Engineer: The target is an RES domain-containing protein from Balneolaceae, possibly just one domain of it: MEVFRITKSSYSRDLNGEGARRHGGRWNAVGTPMLYTSEHESLAALEVLAHISLASAPDDLALVAIHIPNPGKPRIIRPEQLPDHWRSYPASDELAEMGTQWIQSQDSLLLKVPSVLIPSEWNILINPGHPDFDTIDIREVRPFQFDDRLRN
The starting binder is a nanobody: QVQLQESGGGLVQPGGSLRLSCSASGSISNILLLGWYRQALGKQRELVANIATDGSTNYIDSVKGRFTISRDNAKNMVYLQMNSLKPEDTAVYFCNALEVLNVRSLKFKSYWGQGTQVTVSS

Predicted complex (target, then binder):
């Protein structure tokens, strides 16, 4: 199984979920490490595009392809299991609590969650503390840039 | 297809406030980014602020703390609240929408309003 993230080149080798631990995220409380990836490279690109200013977009982005040889049985959270306002901003604390409890449970290596941006698409959350985490591997790191027409 | 119409521009004194509105015809549920751009006389059009489907916002540094972008999906509206206006904010302000046409191929379509003039008079 392969999953994708786009990040600054300087962080492209970091799979430990430290950014999420430090800042929190939609699916994790501050203090809980979580590795955010997307099921598709195109979705990873949309996730970054929604959260950066194209006028000041970094030119040091990298695509990271991650190989998961033993994905096991992912836990899946479907939209019908979520509160009505799960797509809102700021993100619901309930979502961060759900993801944090999943991390602590050690239930699975992977959690599949719907994208807020494209709800029919899946983001893949990886538990850095799971026993099988050591089996995942970086298959590729390559430069990433958005199409120049999106920069204006 | 989305059509955008700006309103709320005008003449204001330095330190004053204006609220720009942009109404969208059609559904904005597939719009990844809604934003405001501005073009001063003799300059290139520049991003001012945008807001994503999940409500995340971005601003250029010169407007941070003074301008606020927001959206109302039920009314198909996007707003730009402009406070503490300065003469350098004088420009034509354009509403913009970036639609995702195809997720896998990353195909987008950009829609523009006609613009509304903001003049901060010295």
């Amino acid at each position: 199984m392969e999953v994708f993230r786009i990040t600054k080149s300087s962080y492209s080798r970091d799979l430990n979920g430290e950014g999420a631990r430090r800042h929190g995220g939609r699916w994790n409380a501050v203090g809980t490490p979580m590795l955010y990836t997307s099921e598709h490279e195109s979705l990873a690109a949309l996730e970054v595009l929604a959260h950066i200013s194209l006028a000041s977009a970094p030119d040091d982005l990298a695509l990271v392809a991650i190989h998961i040889p033993n994905p096991g049985k992912p836990r899946i959270i479907r939209p019908e299991q979520l509160p009505d306002h799960w797509r809102s901003y700021p993100a619901s604390d309930e979502l961060a609590e759900m993801g944090t409890q999943w991390i602590q449970s050690q239930d699975s290596l992977l959690l599949k969650v719907p994208s807020v941006l494209i709800p029919s698409e899946w983001n893949i959350l990886i538990n850095p503390g799971h026993p099988d985490f050591d089996t995942i591997d970086i298959r590729e790191v390559r430069p990433f840039q958005f199409d120049d027409r999106l920069r204006n | 297809q989305v059509q955008l119409q700006e309103s709320g521009g005008g003449l204001v004194q330095p330190g004053g406030s204006l609220r720009l509105s942009c109404s969208a015809s059609g559904s904005i549920s597939n719009i990844l980014l809604l934003g405001w751009y501005r073009q001063a006389l003799g300059k290139q059009r520049e991003l001012v602020a945008n807001i994503a489907t999940d409500g995340s916002t971005n601003y250029i540094d010169s407007v941070k703390g003074r301008f606020t972008i927001s959206r109302d999906n039920a009314k198909n509206m996007v707003y730009l609240q402009m406070n503490s206006l300065k003469p350098e904010d004088t420009a034509v302000y354009f509403c913009n929408a970036l639609e995702v046409l195809n997720v896998r191929s990353l195909k987008f379509k950009s829609y523009w309003g006609q613009g509304t003039q903001v003049t901060v008079s010295s």
How does it sit?

Analyst: Structures and effects on binding here are all computational predictions, not measurements. With each chain numbered sequentially, the binder's CDR3 lies along a helical stretch of the target, where V100, V103, L106 and F108 share a mostly nonpolar surface of S42, A45, L46, L49, I118 and L150. Binder R104 hydrogen-bonds to target H40 and forms a salt bridge with E121. In CDR1, L32 meets target L49 and L117, while D54 and S56 in CDR2 both hydrogen-bond to target H51.

Engineer: Each round makes a mutation in the parent, the best design so far. Is L32→I in CDR1 expected to enhance or reduce affinity?

Analyst: Expected to be neither, so the parent stays. Leucine rests against target L49 and L117, whereas isoleucine only grazes L46, L49 and I118. Binder S56 gains some packing with target H51. An equally large hydrophobic side chain seems an adequate substitute.

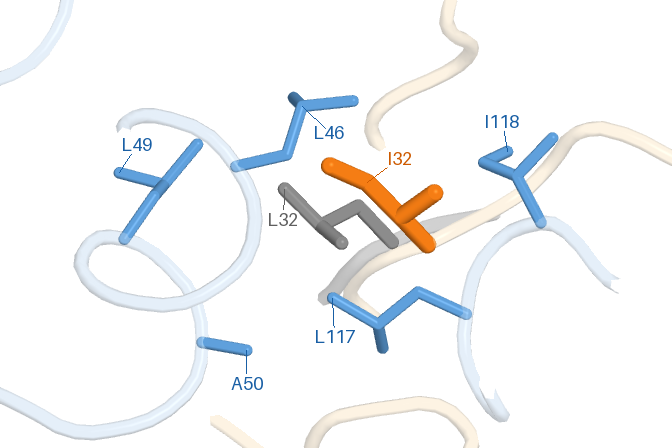
L32→I among target L46, L49, A50, L117 and I118, with the old side chain gray, the new one orange and target residues blue. In every panel, a dashed line is a polar contact in that particular model; a bond that most other predictions lack is treated as absent in the text.

Engineer: What happens to binding if we go with F108→L in CDR3?

Analyst: It is predicted to improve, and this becomes the parent. Phenylalanine touches target L46, L49 and L150, while leucine keeps only L150. Fewer contacts don't explain a gain, though a smaller, flexible side chain may fit among these leucines more easily than a ring.

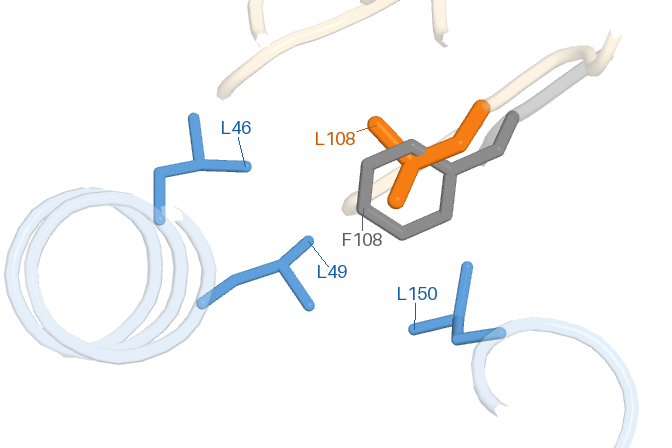
F108→L with target L46, L49 and L150.

Engineer: Is the L32→V variant worse at binding than the parent?

Analyst: Yes, it is modelled as worse. Valine still reaches target L117 but loses L49. Binder D54 also loses its packing with target V116 and L117, and binder L106 with S42. Being a carbon shorter probably leaves the space underfilled.

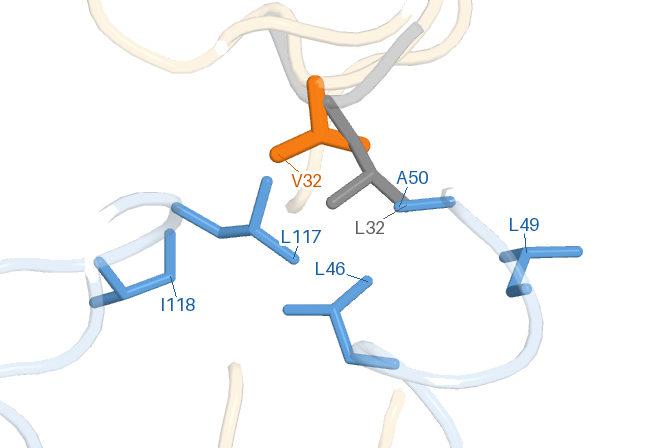
L32→V with target L46, L49, A50, L117 and I118.

Engineer: Is T53→V in CDR2 expected to be affinity-enhancing or affinity-reducing?

Analyst: Expected to be enhancing, so we carry it forward. Threonine only brushes target R87, V116 and L117, but valine settles against L117. Swapping a hydroxyl for a methyl keeps the shape and likely gives that leucine a better nonpolar partner.

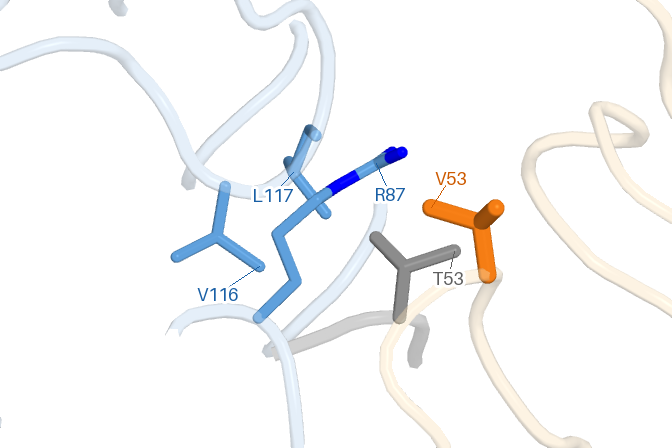
T53→V with target R87, V116 and L117.

Engineer: What does L98→I in CDR3 do to binding?

Analyst: Nothing really; the prediction is roughly unchanged, and the parent stays. Leucine skims target L49 and L150, and isoleucine skims L54 and L150. Binder L47 gains contact with target A55, and binder W112 a hydrogen bond to the backbone of N152, without a clear benefit.

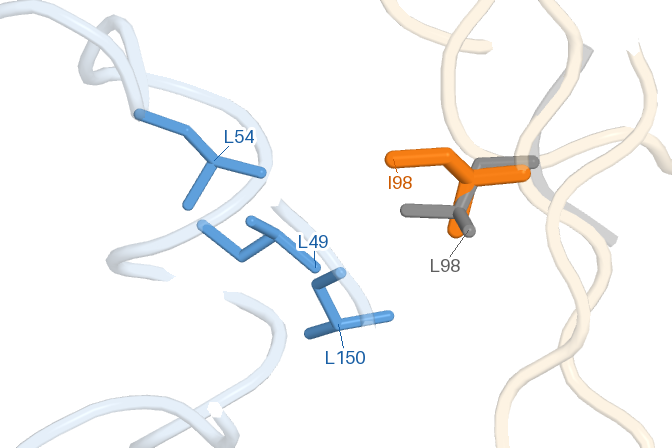
L98→I with target L49, L54 and L150.

Engineer: Does V100→T, also in CDR3, bind worse than the parent?

Analyst: Yes, it is predicted to be worse. Valine sits against target L46, while threonine makes only faint contact with L46 and I118. This reverses the chemistry of the swap at binder position 53, and the hydroxyl presumably gains little from hydrocarbon neighbours.

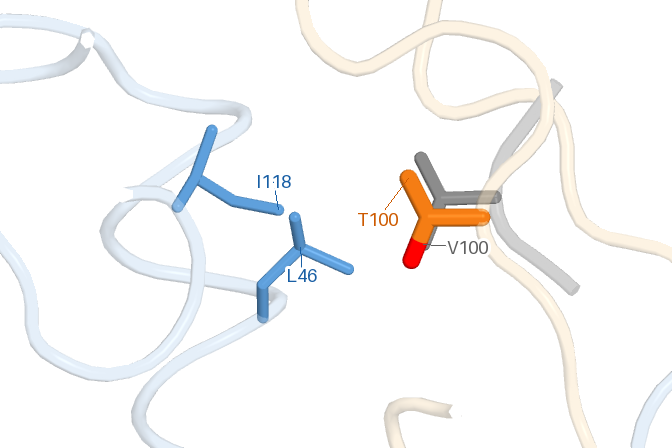
V100→T with target L46 and I118.

Engineer: Back in CDR2, should V53→L raise or lower affinity?

Analyst: It is expected to lower it, so valine stays. Both side chains contact target L117, which leaves the drop unexplained. The site may prefer a compact residue that branches close to the backbone.

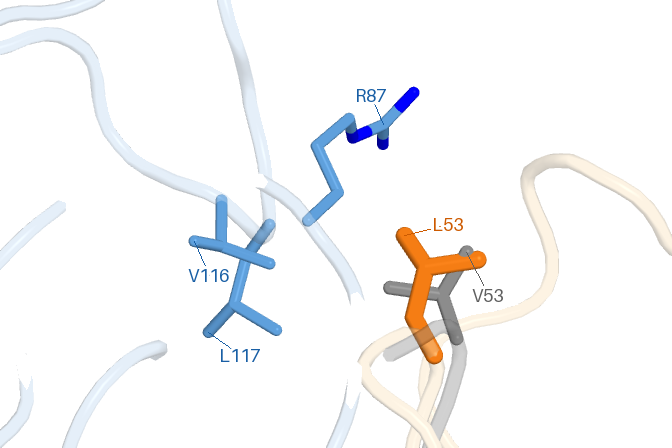
V53→L with target R87, V116 and L117.

Engineer: What happens to binding with L32→Y in CDR1?

Analyst: It gets far weaker in the prediction. Tyrosine keeps leucine's partners, target L49 and L117, adds L46 and A50, and hydrogen-bonds to the backbone of both. Binder N58 also gains target I52. But binder D54 loses its hydrogen bond to target H51, and binder V103 and L106 lose L46 and A45 respectively. The bulky ring appears to make its contacts at the expense of the other loops.

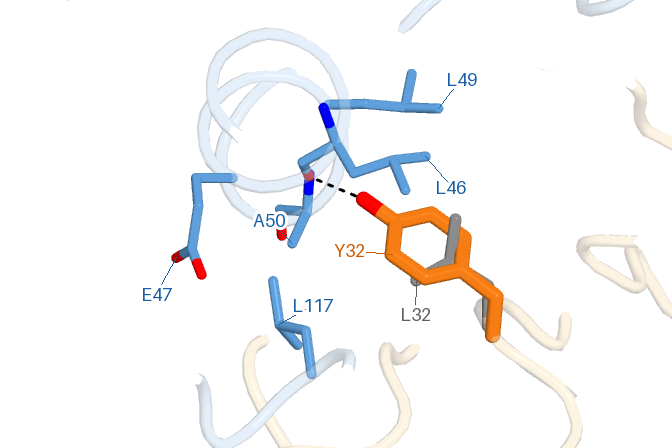
L32→Y with target L46, E47, L49, A50 and L117.

Engineer: Is the V53→Y variant a worse binder than the parent?

Analyst: Yes, it is computed to be worse. Tyrosine lies against target R87 instead of L117, and binder D54 loses a salt bridge the parent makes with target R26. New contacts from binder L32 to target A50 and binder S56 to H51 don't compensate. As with leucine, a side chain larger than valine seems a poor fit.

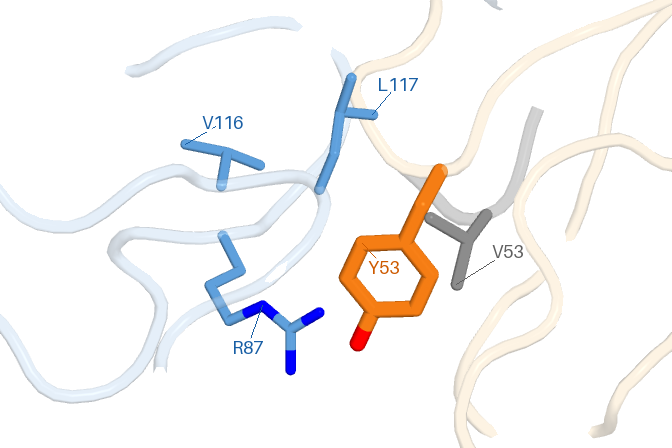
V53→Y with target R87, V116 and L117.

Engineer: Is S56→F in CDR2 expected to enhance or reduce affinity?

Analyst: Expected to enhance it, making this the new parent. Serine hydrogen-bonds to target H51 and touches Y89. Phenylalanine gives up that bond and nestles against both rings. Binder D54 gains packing with H51, though binder V103 loses target L46. A broad aromatic face is plausibly worth more here than one small polar contact.

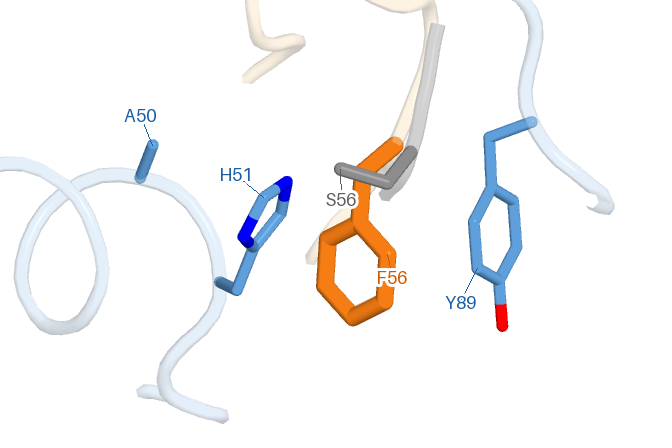
S56→F with target A50, H51 and Y89.

Engineer: What happens if we go with R104→K in CDR3?

Analyst: Predicted binding is about the same, so arginine stays. Lysine still leans on target H40 but lacks arginine's hydrogen bond to it and the salt bridge with E121. Binder L33 picks up target A50, while binder D54 loses packing with H51. Those polar links may add little, at least when a long, positive side chain remains.

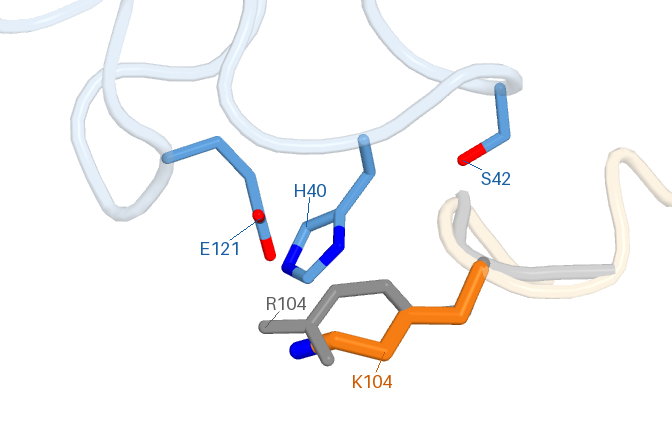
R104→K with target H40, S42 and E121.

Engineer: Is the L32→S variant worse at binding than the parent?

Analyst: Yes, far worse by prediction. In this parent leucine contacts target L117, whereas serine hardly reaches I118. A small polar residue likely leaves the hydrophobic patch uncovered, which fits the milder loss with valine.

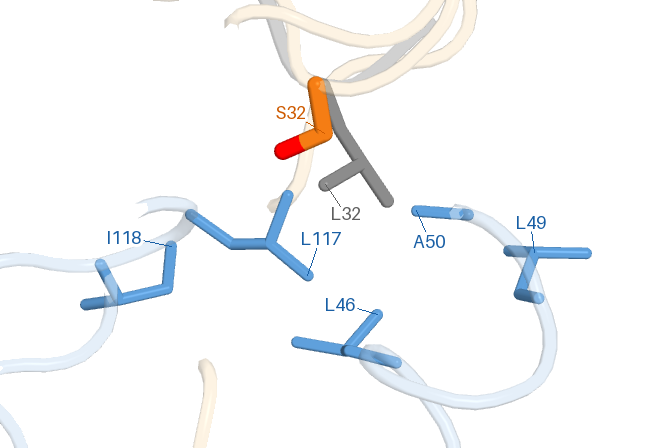
L32→S with target L46, L49, A50, L117 and I118.

Engineer: Would L108→D in CDR3 be affinity-enhancing or affinity-reducing?

Analyst: It is expected to be strongly reducing. Leucine rests on target L150, but the aspartate variant can't be placed reliably, so its contacts are unknown. Putting a charge among leucines would be costly, and that is a likely reason.

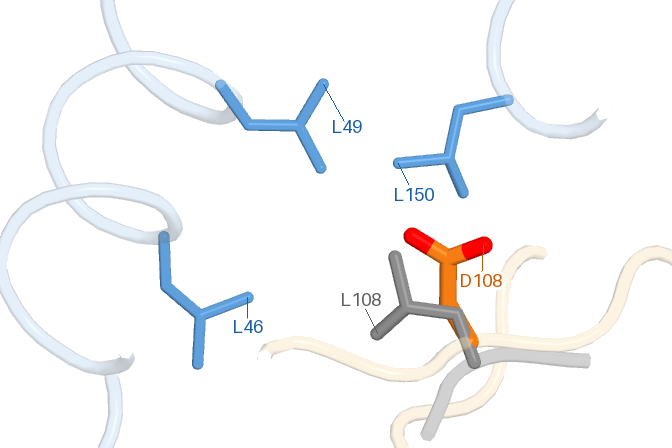
L108→D, laid onto the parent's pose, with target L46, L49 and L150.

Engineer: What happens to binding with Y59→F in CDR2?

Analyst: It is roughly unchanged in the model, and the parent stays. Tyrosine has only marginal contact with target A55, and phenylalanine with S53. At the rim of the interface, the hydroxyl seems to matter little.

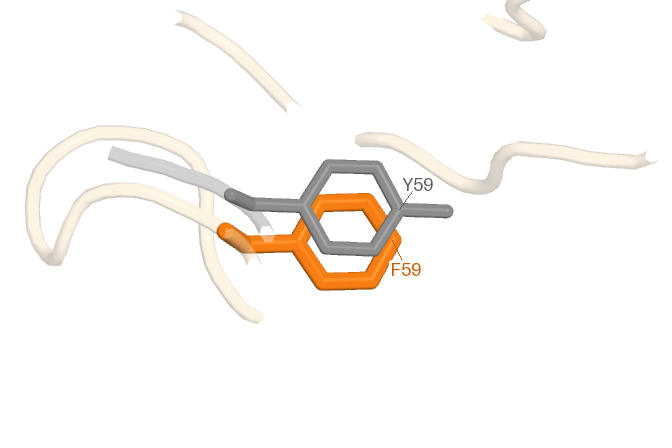
Y59→F, with no target residue close enough to be drawn.

Engineer: Is V103→L in CDR3 worse than the parent?

Analyst: Yes, predicted binding is worse. Both residues make a backbone hydrogen bond to target S42 and touch I118 and E121, and leucine adds packing with S42 and L46. The contacts don't account for the loss, though the longer side chain may crowd the site.

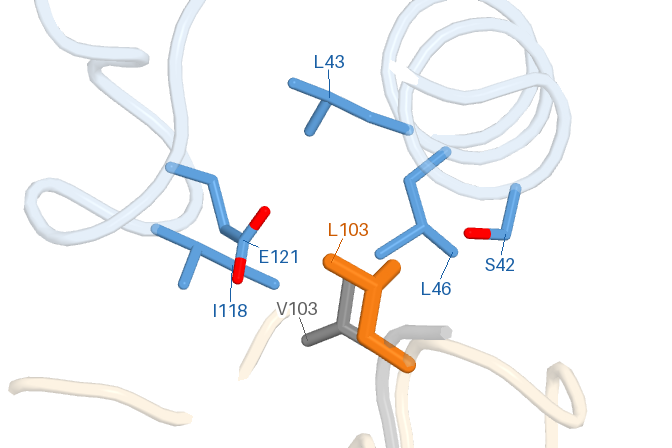
V103→L with target S42, L43, L46, I118 and E121.

Engineer: Which design is best overall?

Analyst: The one combining F108→L, T53→V and S56→F, which has a confidently modelled interface and is predicted to bind far better than the start: QVQLQESGGGLVQPGGSLRLSCSASGSISNILLLGWYRQALGKQRELVANIAVDGFTNYIDSVKGRFTISRDNAKNMVYLQMNSLKPEDTAVYFCNALEVLNVRSLKLKSYWGQGTQVTVSS

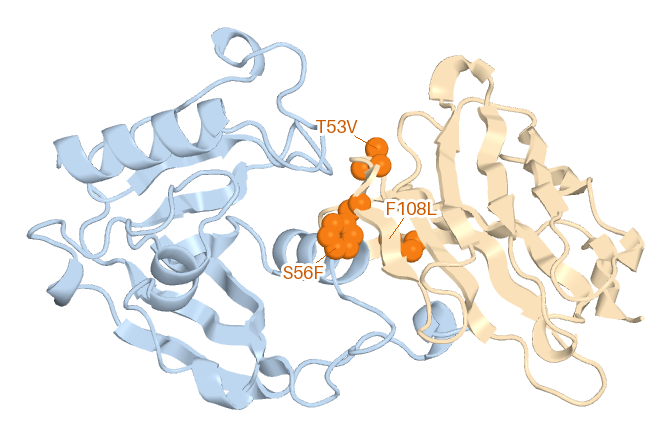
The whole final complex, with the target pale blue, the binder pale orange and side chains that differ from the start as orange spheres.

Engineer: So what does this target want from a binder?

Analyst: The predictions favor nonpolar side chains of carefully matched size. Target L117 is best served by a compact valine at binder position 53 and leucine at 32, where isoleucine is also tolerated. Target H51 and Y89 suit an aromatic ring at 56. In CDR3, the favored residues are valine at 100 against target L46, valine at 103 against I118 and leucine at 108 against L150.

Binder D54, linking to target R26, H51 and the backbone of Y89, and binder L106, covering S42, A45 and L46, also look central, although neither is varied. Positions 59, 98 and 104 accept conservative swaps.

The predictions argue against small polar or charged residues in the hydrophobic sites at 32, 100 and 108, against shrinking 32, and against extra bulk at 32, 53 and 103, even when it adds contacts.